Nanobody recognition of a PemK-like, MazF-like toxin

The target was a PemK-like, MazF-like toxin of a type II toxin-antitoxin system from Pseudonocardiales, or possibly one domain of it.

Target sequence: MRRGEVWHYEPVIARAGQSTTRLIVSADSINRNEALPVVYVMHVVDSDPASLLAVRIGEQGWALATEIDRPVRKRLTEKLGEATTAEMEQVDAALRAVFDV

Starting nanobody (VHH) sequence: QVQLAESGGGLVQPGGSLRLSCSASGGTRRILAMGWYRQAPGKQRELVASIFYGVRDITNYADSVKGRFTISRDNVEKRVYLEMNNLKPEDTAVYYCNAWVARRDYWGQGTQVTVSS

The site comprised a loop bearing D48, A50, S51, L52 and L53, an alanine-rich helical face from E89 to V98, and the terminal residues D100 and V101. All structures and effects on binding described here came from computation rather than experiment. Changes were made only in the binder, each time on the best design so far.

1. A33S/S50V added a hydroxyl in CDR1 and removed one in CDR2. The starting design could not be placed reliably on the target, so the old contacts were unknown. Predicted affinity fell. The variant's placement was also uncertain, leaving no structural explanation.

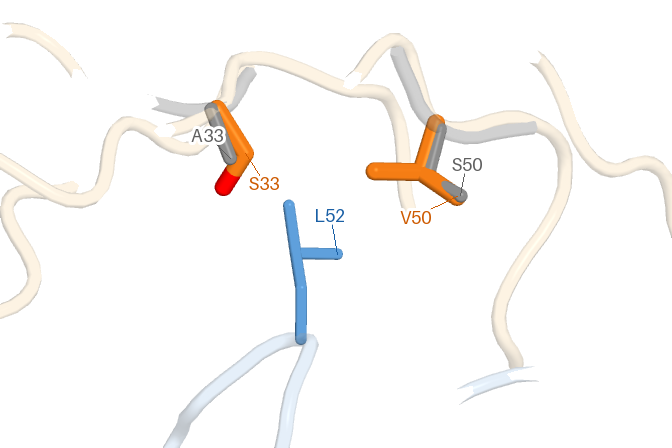
A33S/S50V near target L52, with the old binder laid onto the new pose, old side chains gray, new ones orange and target residues blue. These views use one predicted model apiece and draw its polar contacts as dashes; some don't hold up in repeat predictions, and the text doesn't count them.

2. L32M/G35M put flexible methionines at two CDR1 positions with no known partners. The result was a fall in predicted affinity, again without a dependable model of the complex.

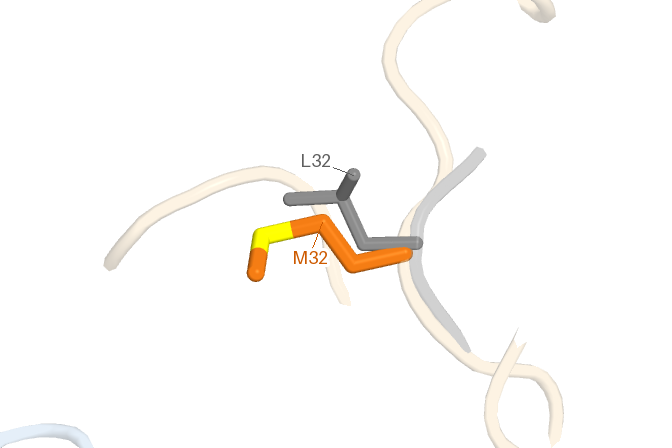
L32M, with the old binder laid onto the new pose and no target residue close enough to draw.

3. R30L/G35V/R56D removed two positive charges, added a negative one and enlarged the glycine, all at positions whose contacts were unknown. Predicted affinity fell, and the starting design was kept. No clear binding mode emerged to show why.

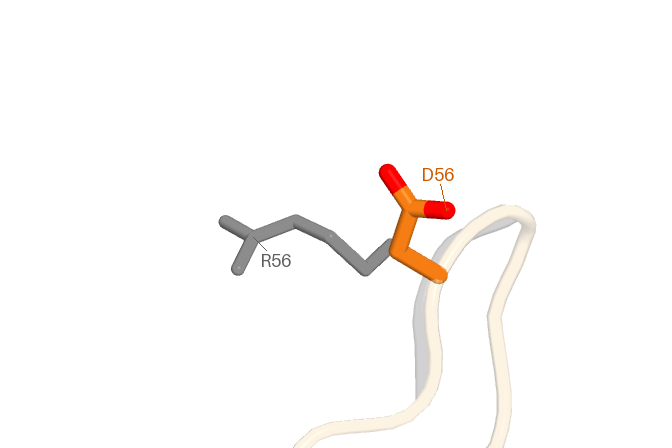
R56D, with the old binder laid onto the new pose and no target residue near enough to show.

4. L32R/V55E replaced two hydrophobic residues, neither with established contacts, by charged ones. Predicted affinity rose, and both changes were carried forward. The complex now had a well-defined arrangement: binder R32 lay against target A97 and D100, forming a salt bridge with D100 and a hydrogen bond to its backbone. Binder E55 found no steady partner, so the arginine was the likelier contributor, although neither change was tested alone.

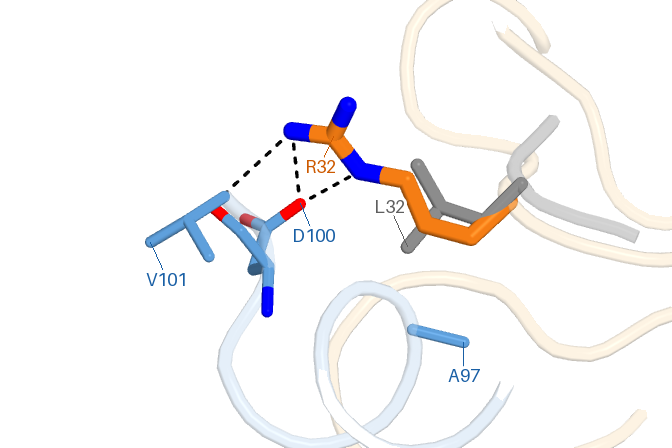
L32R with target A97, D100 and V101.

5. F52N/T59S altered CDR2, where the phenylalanine covered target A93, A94 and A97 and the threonine grazed target Q90. Predicted affinity fell sharply, and the binder lost its defined placement. Alanines present a shallow, nonpolar surface, which a small amide probably covered much less well than a ring.

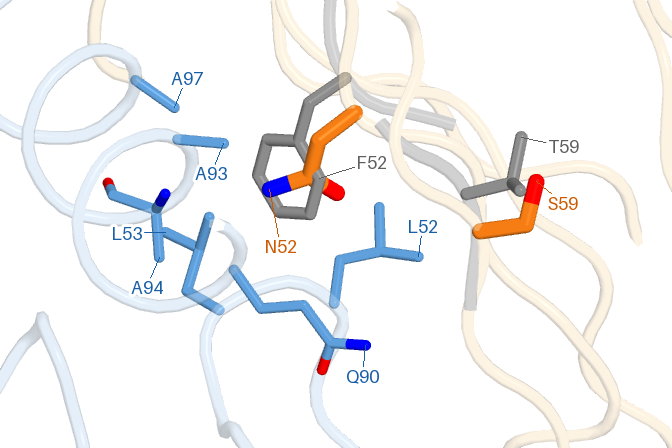
F52N/T59S with target L52, L53, Q90, A93, A94 and A97.

6. R30Y/I58F introduced aromatic rings in place of an arginine paired with target D100 and an isoleucine resting on target Q90 and A93. Predicted affinity fell. The new contacts were uncertain, but either the missing salt bridge or extra bulk beside the helix could have been responsible.

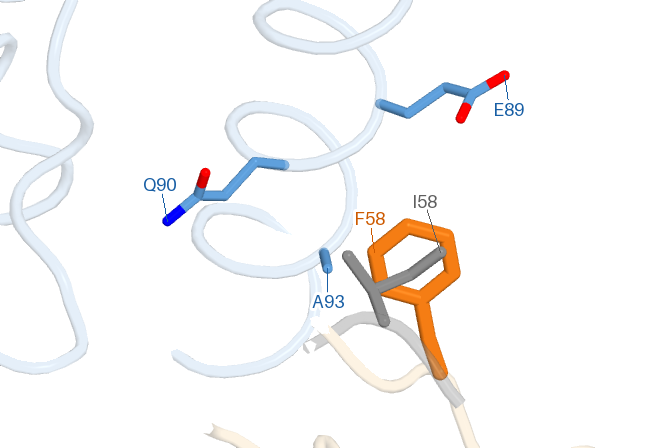
I58F with target E89, Q90 and A93.

7. G35L/F52A/I58Y changed a glycine that just reached target L52, the ring over the target's alanines, and the isoleucine on target Q90 and A93. A large fall in predicted affinity followed, with no reliable placement. Removal of the ring was a plausible cause, as was crowding at the two enlarged positions.

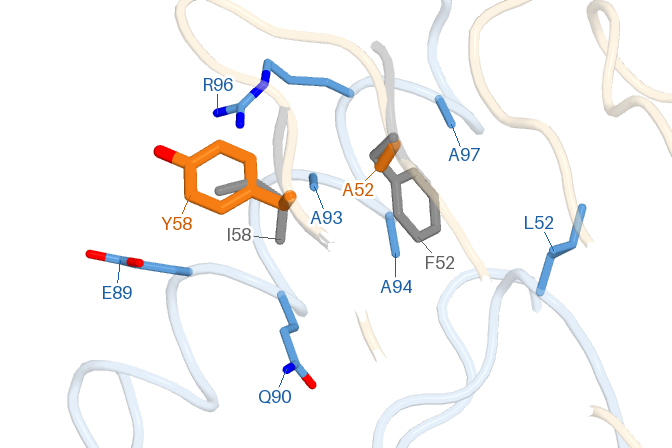
I58Y and F52A, with the variant laid onto the earlier design's pose, near target L52, Q90, A93, A94 and A97.

8. F52W/R56S enlarged the ring on target A93, A94 and A97 and removed an arginine that formed a salt bridge with target E89. Predicted affinity fell steeply, and the complex became ill defined. The indole may have been too large, though its effect could not be separated from the loss of charge.

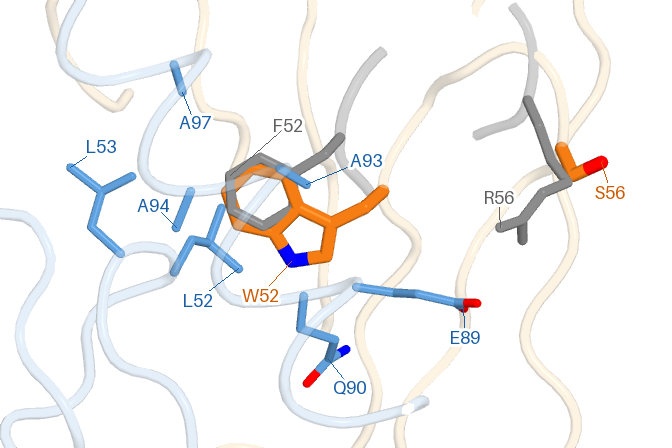
F52W/R56S with target residues including E89, A93, A94 and A97.

9. N98L/W100Y altered CDR3. The asparagine had only brushed target L52, while the tryptophan lay on target L53 and A97 and hydrogen-bonded to the A97 backbone. Predicted affinity rose greatly, making this the best design so far. Binder L98 now packed against target L52, and binder Y100 kept the packing of its predecessor without the hydrogen bond. Framework Y37 of the binder left target L52 to contact and hydrogen-bond with target D48, and binder R32 moved its hydrogen bond from the backbone of target D100 to that of R96. Pairing leucine with leucine probably buried more nonpolar surface, but the smaller ring may also have helped.

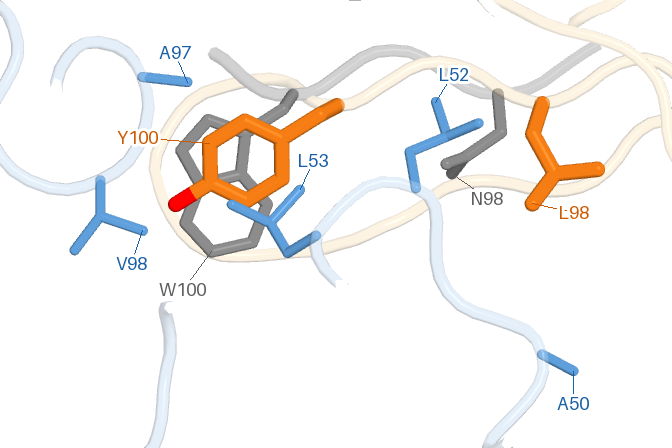
N98L/W100Y with target A50, L52, L53, A97 and V98.

10. R30G/F52Y/T59E changed an arginine paired with target D100, the ring on the target's alanines, and a threonine whose backbone now hydrogen-bonded to target Q90. Predicted affinity fell. Binder Y52 kept target A93 and A94 and bonded to the backbone of target L52, but lost A97. Binder G30 had no steady contact, and E59 merely grazed target Q90. Binder A33 gained packing with target L52, and binder N60 a hydrogen bond to target Q90, apparently too little to offset the losses.

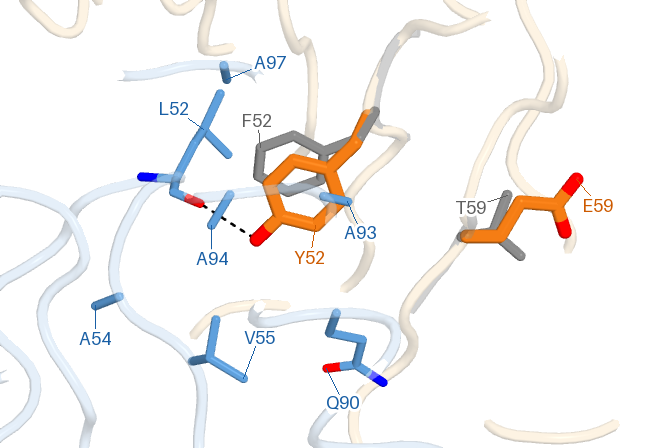
F52Y/T59E with target residues including L52, Q90, A93, A94 and A97.

11. Y53I/I58V/A102G made three residues smaller, of which only the isoleucine had steady contacts, with target E89 and A93. Predicted affinity rose, and all three changes were retained. Binder V58 kept the same partners, while I53 and G102 still had none. Binder A33 gained contact with target L52, and binder R32 lost its bond to the target R96 backbone. These small shifts did not clearly explain the gain.

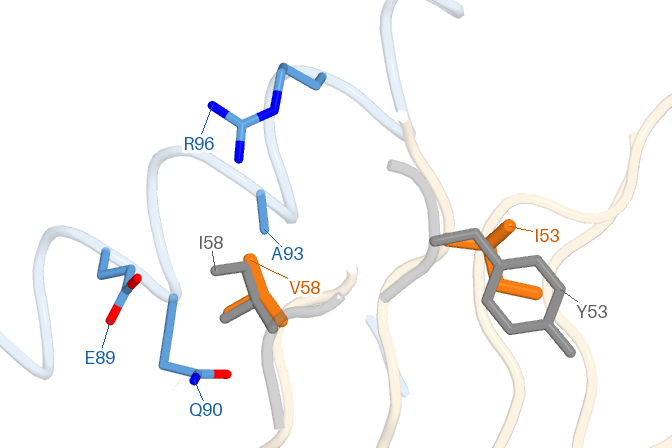
Y53I/I58V with target E89, Q90, A93 and R96.

12. R32Y/G35D/L98W replaced the glycine and leucine facing target L52, along with the arginine that lay on target A97, paired with D100 and now bonded to the V101 backbone. Predicted affinity fell a long way, and no dependable arrangement remained. Tyrosine could not supply a salt bridge, and both charge and bulk probably fitted poorly around the target leucine.

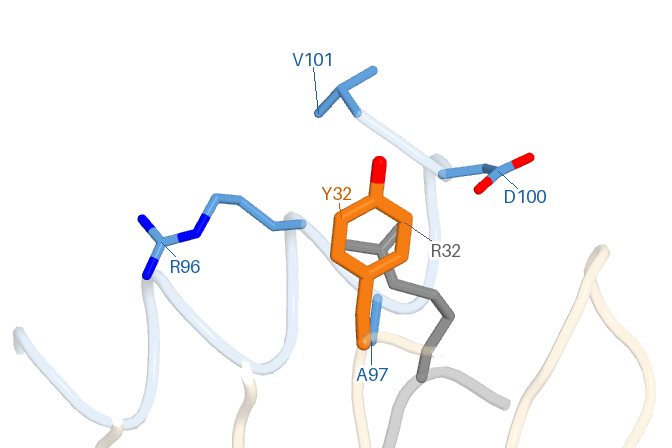
R32Y with target R96, A97, D100 and V101.

13. R103G/D105E removed an arginine without a steady partner and lengthened an aspartate that touched target S51, hydrogen-bonding to it and to the target L52 backbone. Predicted affinity was essentially unchanged, and the changes were not kept. Binder E105 reproduced those contacts, and binder R32 regained its bond to the target R96 backbone. Either acid seemed able to serve this loop.

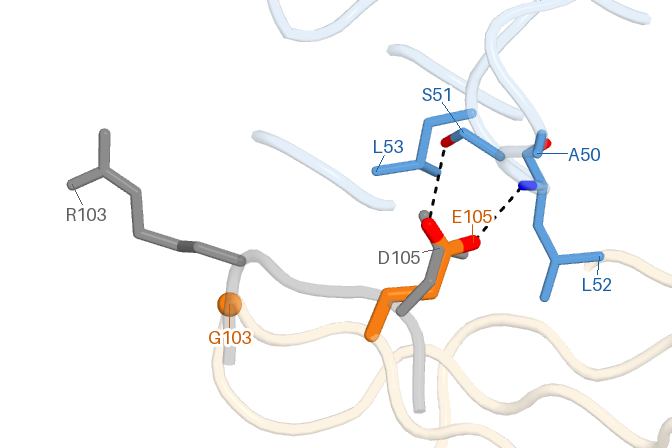
R103G/D105E with target A50, S51, L52 and L53.

14. R32M/L98D neutralized the residue paired with target D100 and charged the one packed against target L52. Predicted affinity fell sharply. Binder M32 retained only target A97, and binder D98 still lay against target L52. Binder A33 lost that leucine, while binder Y37 returned to it from target D48. The lost salt bridge and the cost of holding a carboxylate against a hydrocarbon probably both contributed.

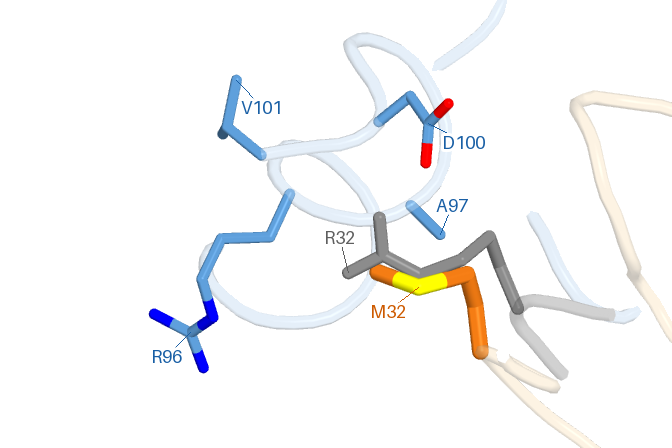
R32M with target R96, A97, D100 and V101.

15. V58T/A99D put polar groups in place of the valine on target E89 and A93 and an alanine at the edge of target L52. The fall in predicted affinity was large. Binder T58 touched target Q90 and A93, and binder D99 scarcely reached target L52. Binder L47 and F52 gained contact with that leucine as A33 lost it, and binder Y37 traded target D48 for the L52 backbone. The added charge may have disturbed this nonpolar region, although the threonine could have shared the blame.

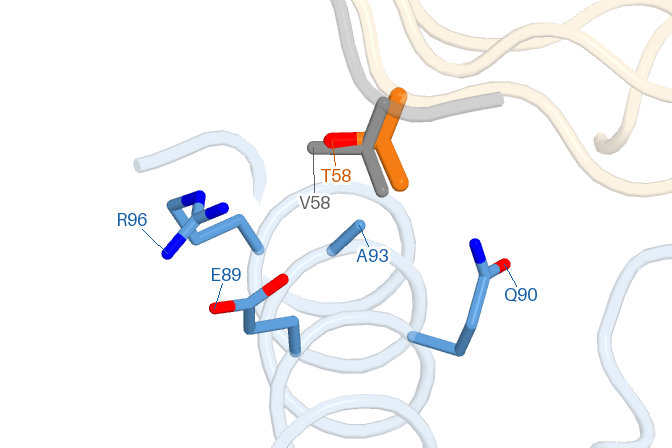
V58T with target E89, Q90, A93 and R96.

16. G35Y/F52H/T59L changed the glycine near target L52, the ring on the target's alanines, and the threonine bonded through its backbone to target Q90. Predicted affinity fell heavily, and the binder could no longer be placed reliably. Tyrosine may have lacked room, and histidine offered the alanines a smaller, more polar ring.

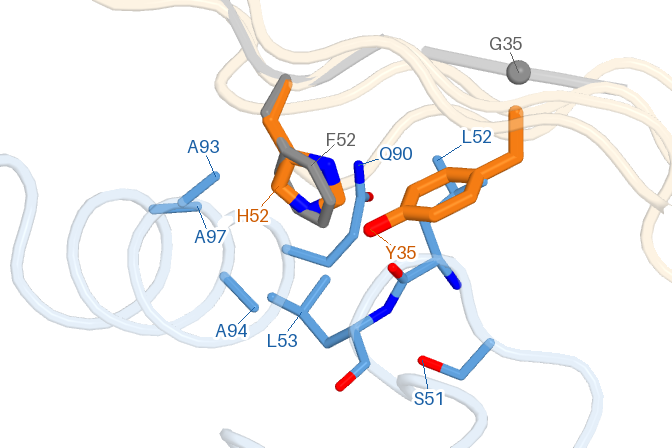
G35Y/F52H, with the variant laid onto the earlier design's pose, near target S51, L52, L53, A93, A94 and A97.

17. R32P/G35M replaced the arginine engaging target A97, D100 and V101 and the glycine beside target L52. Predicted affinity fell greatly, leaving no well-defined complex. Proline removed the charge and may have distorted CDR1, while methionine may have crowded its neighbors.

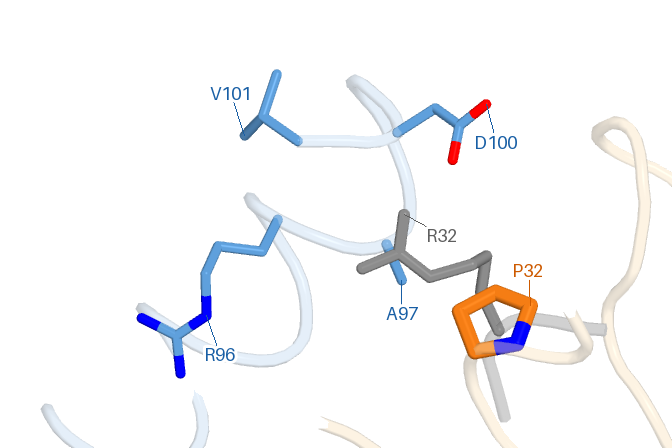
R32P with target R96, A97, D100 and V101.

18. R32K/L98N/Y100W exchanged the arginine at target D100 for another base and restored the original residues at the positions covering target L52, L53 and A97. Predicted affinity fell steeply. Binder K32 kept the salt bridge but not the bond to the target V101 backbone, binder N98 only skimmed target L52, and binder W100 regained its bond to the target A97 backbone. Binder A33 lost target L52, and binder Y37 moved back to it from target D48. As in variant 9, nonpolar packing around the target leucine appeared to matter more than the tryptophan's hydrogen bond, though the lysine may have added to the loss.

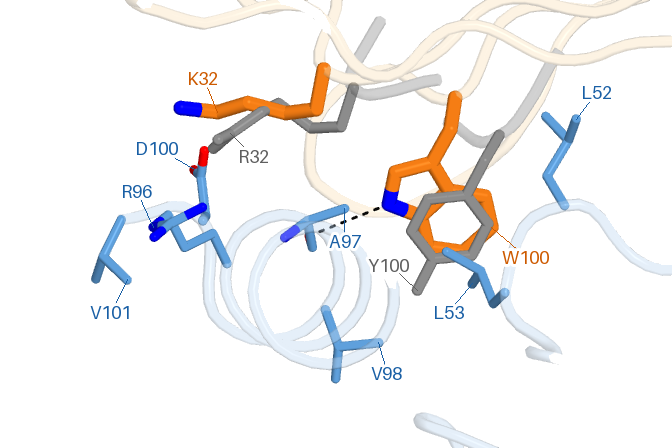
R32K/Y100W with target L52, L53, R96, A97, V98, D100 and V101.

The best design overall was variant 11, which carried L32R/Y53I/V55E/I58V/N98L/W100Y/A102G. Its predicted affinity was far above that of the starting design, and its interface was modelled with confidence.

Final sequence: QVQLAESGGGLVQPGGSLRLSCSASGGTRRIRAMGWYRQAPGKQRELVASIFIGERDVTNYADSVKGRFTISRDNVEKRVYLEMNNLKPEDTAVYYCLAYVGRRDYWGQGTQVTVSS

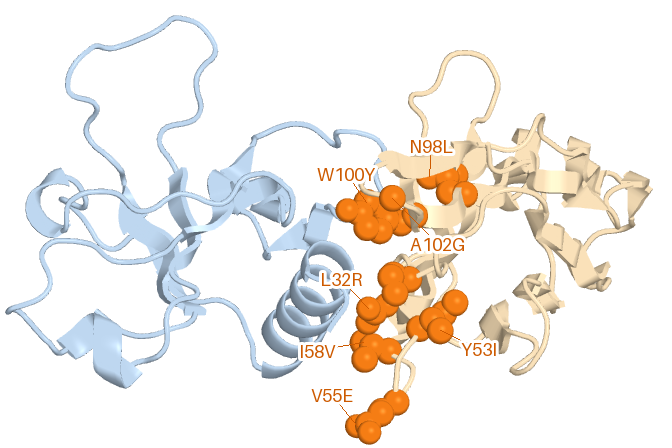
The whole final complex, with the target pale blue, the binder pale orange and side chains that differ from the start as orange spheres.

The predictions favored a binder with a nonpolar center and polar contacts at its edges. On the target helix, this meant phenylalanine at binder position 52 over the alanines, valine or isoleucine at 58, and binder T59 and N60 beside target Q90. At the target's terminus, it meant arginine at binder position 32, pairing with target D100 and bonding to nearby backbone. Target L52 was best served by binder L98 and A33, with binder Y100 spanning target L53 and A97. Around them, binder Y37 bonded to target D48, an acid at binder position 105 engaged target S51, and binder W107 covered target A50.

The predictions disfavored enlarging binder G35, replacing binder R32 or F52, placing an aromatic ring at binder position 58, and bringing an acid beside target L52 from binder position 98 or 99. Because every variant combined changes, each of these preferences remained an inference.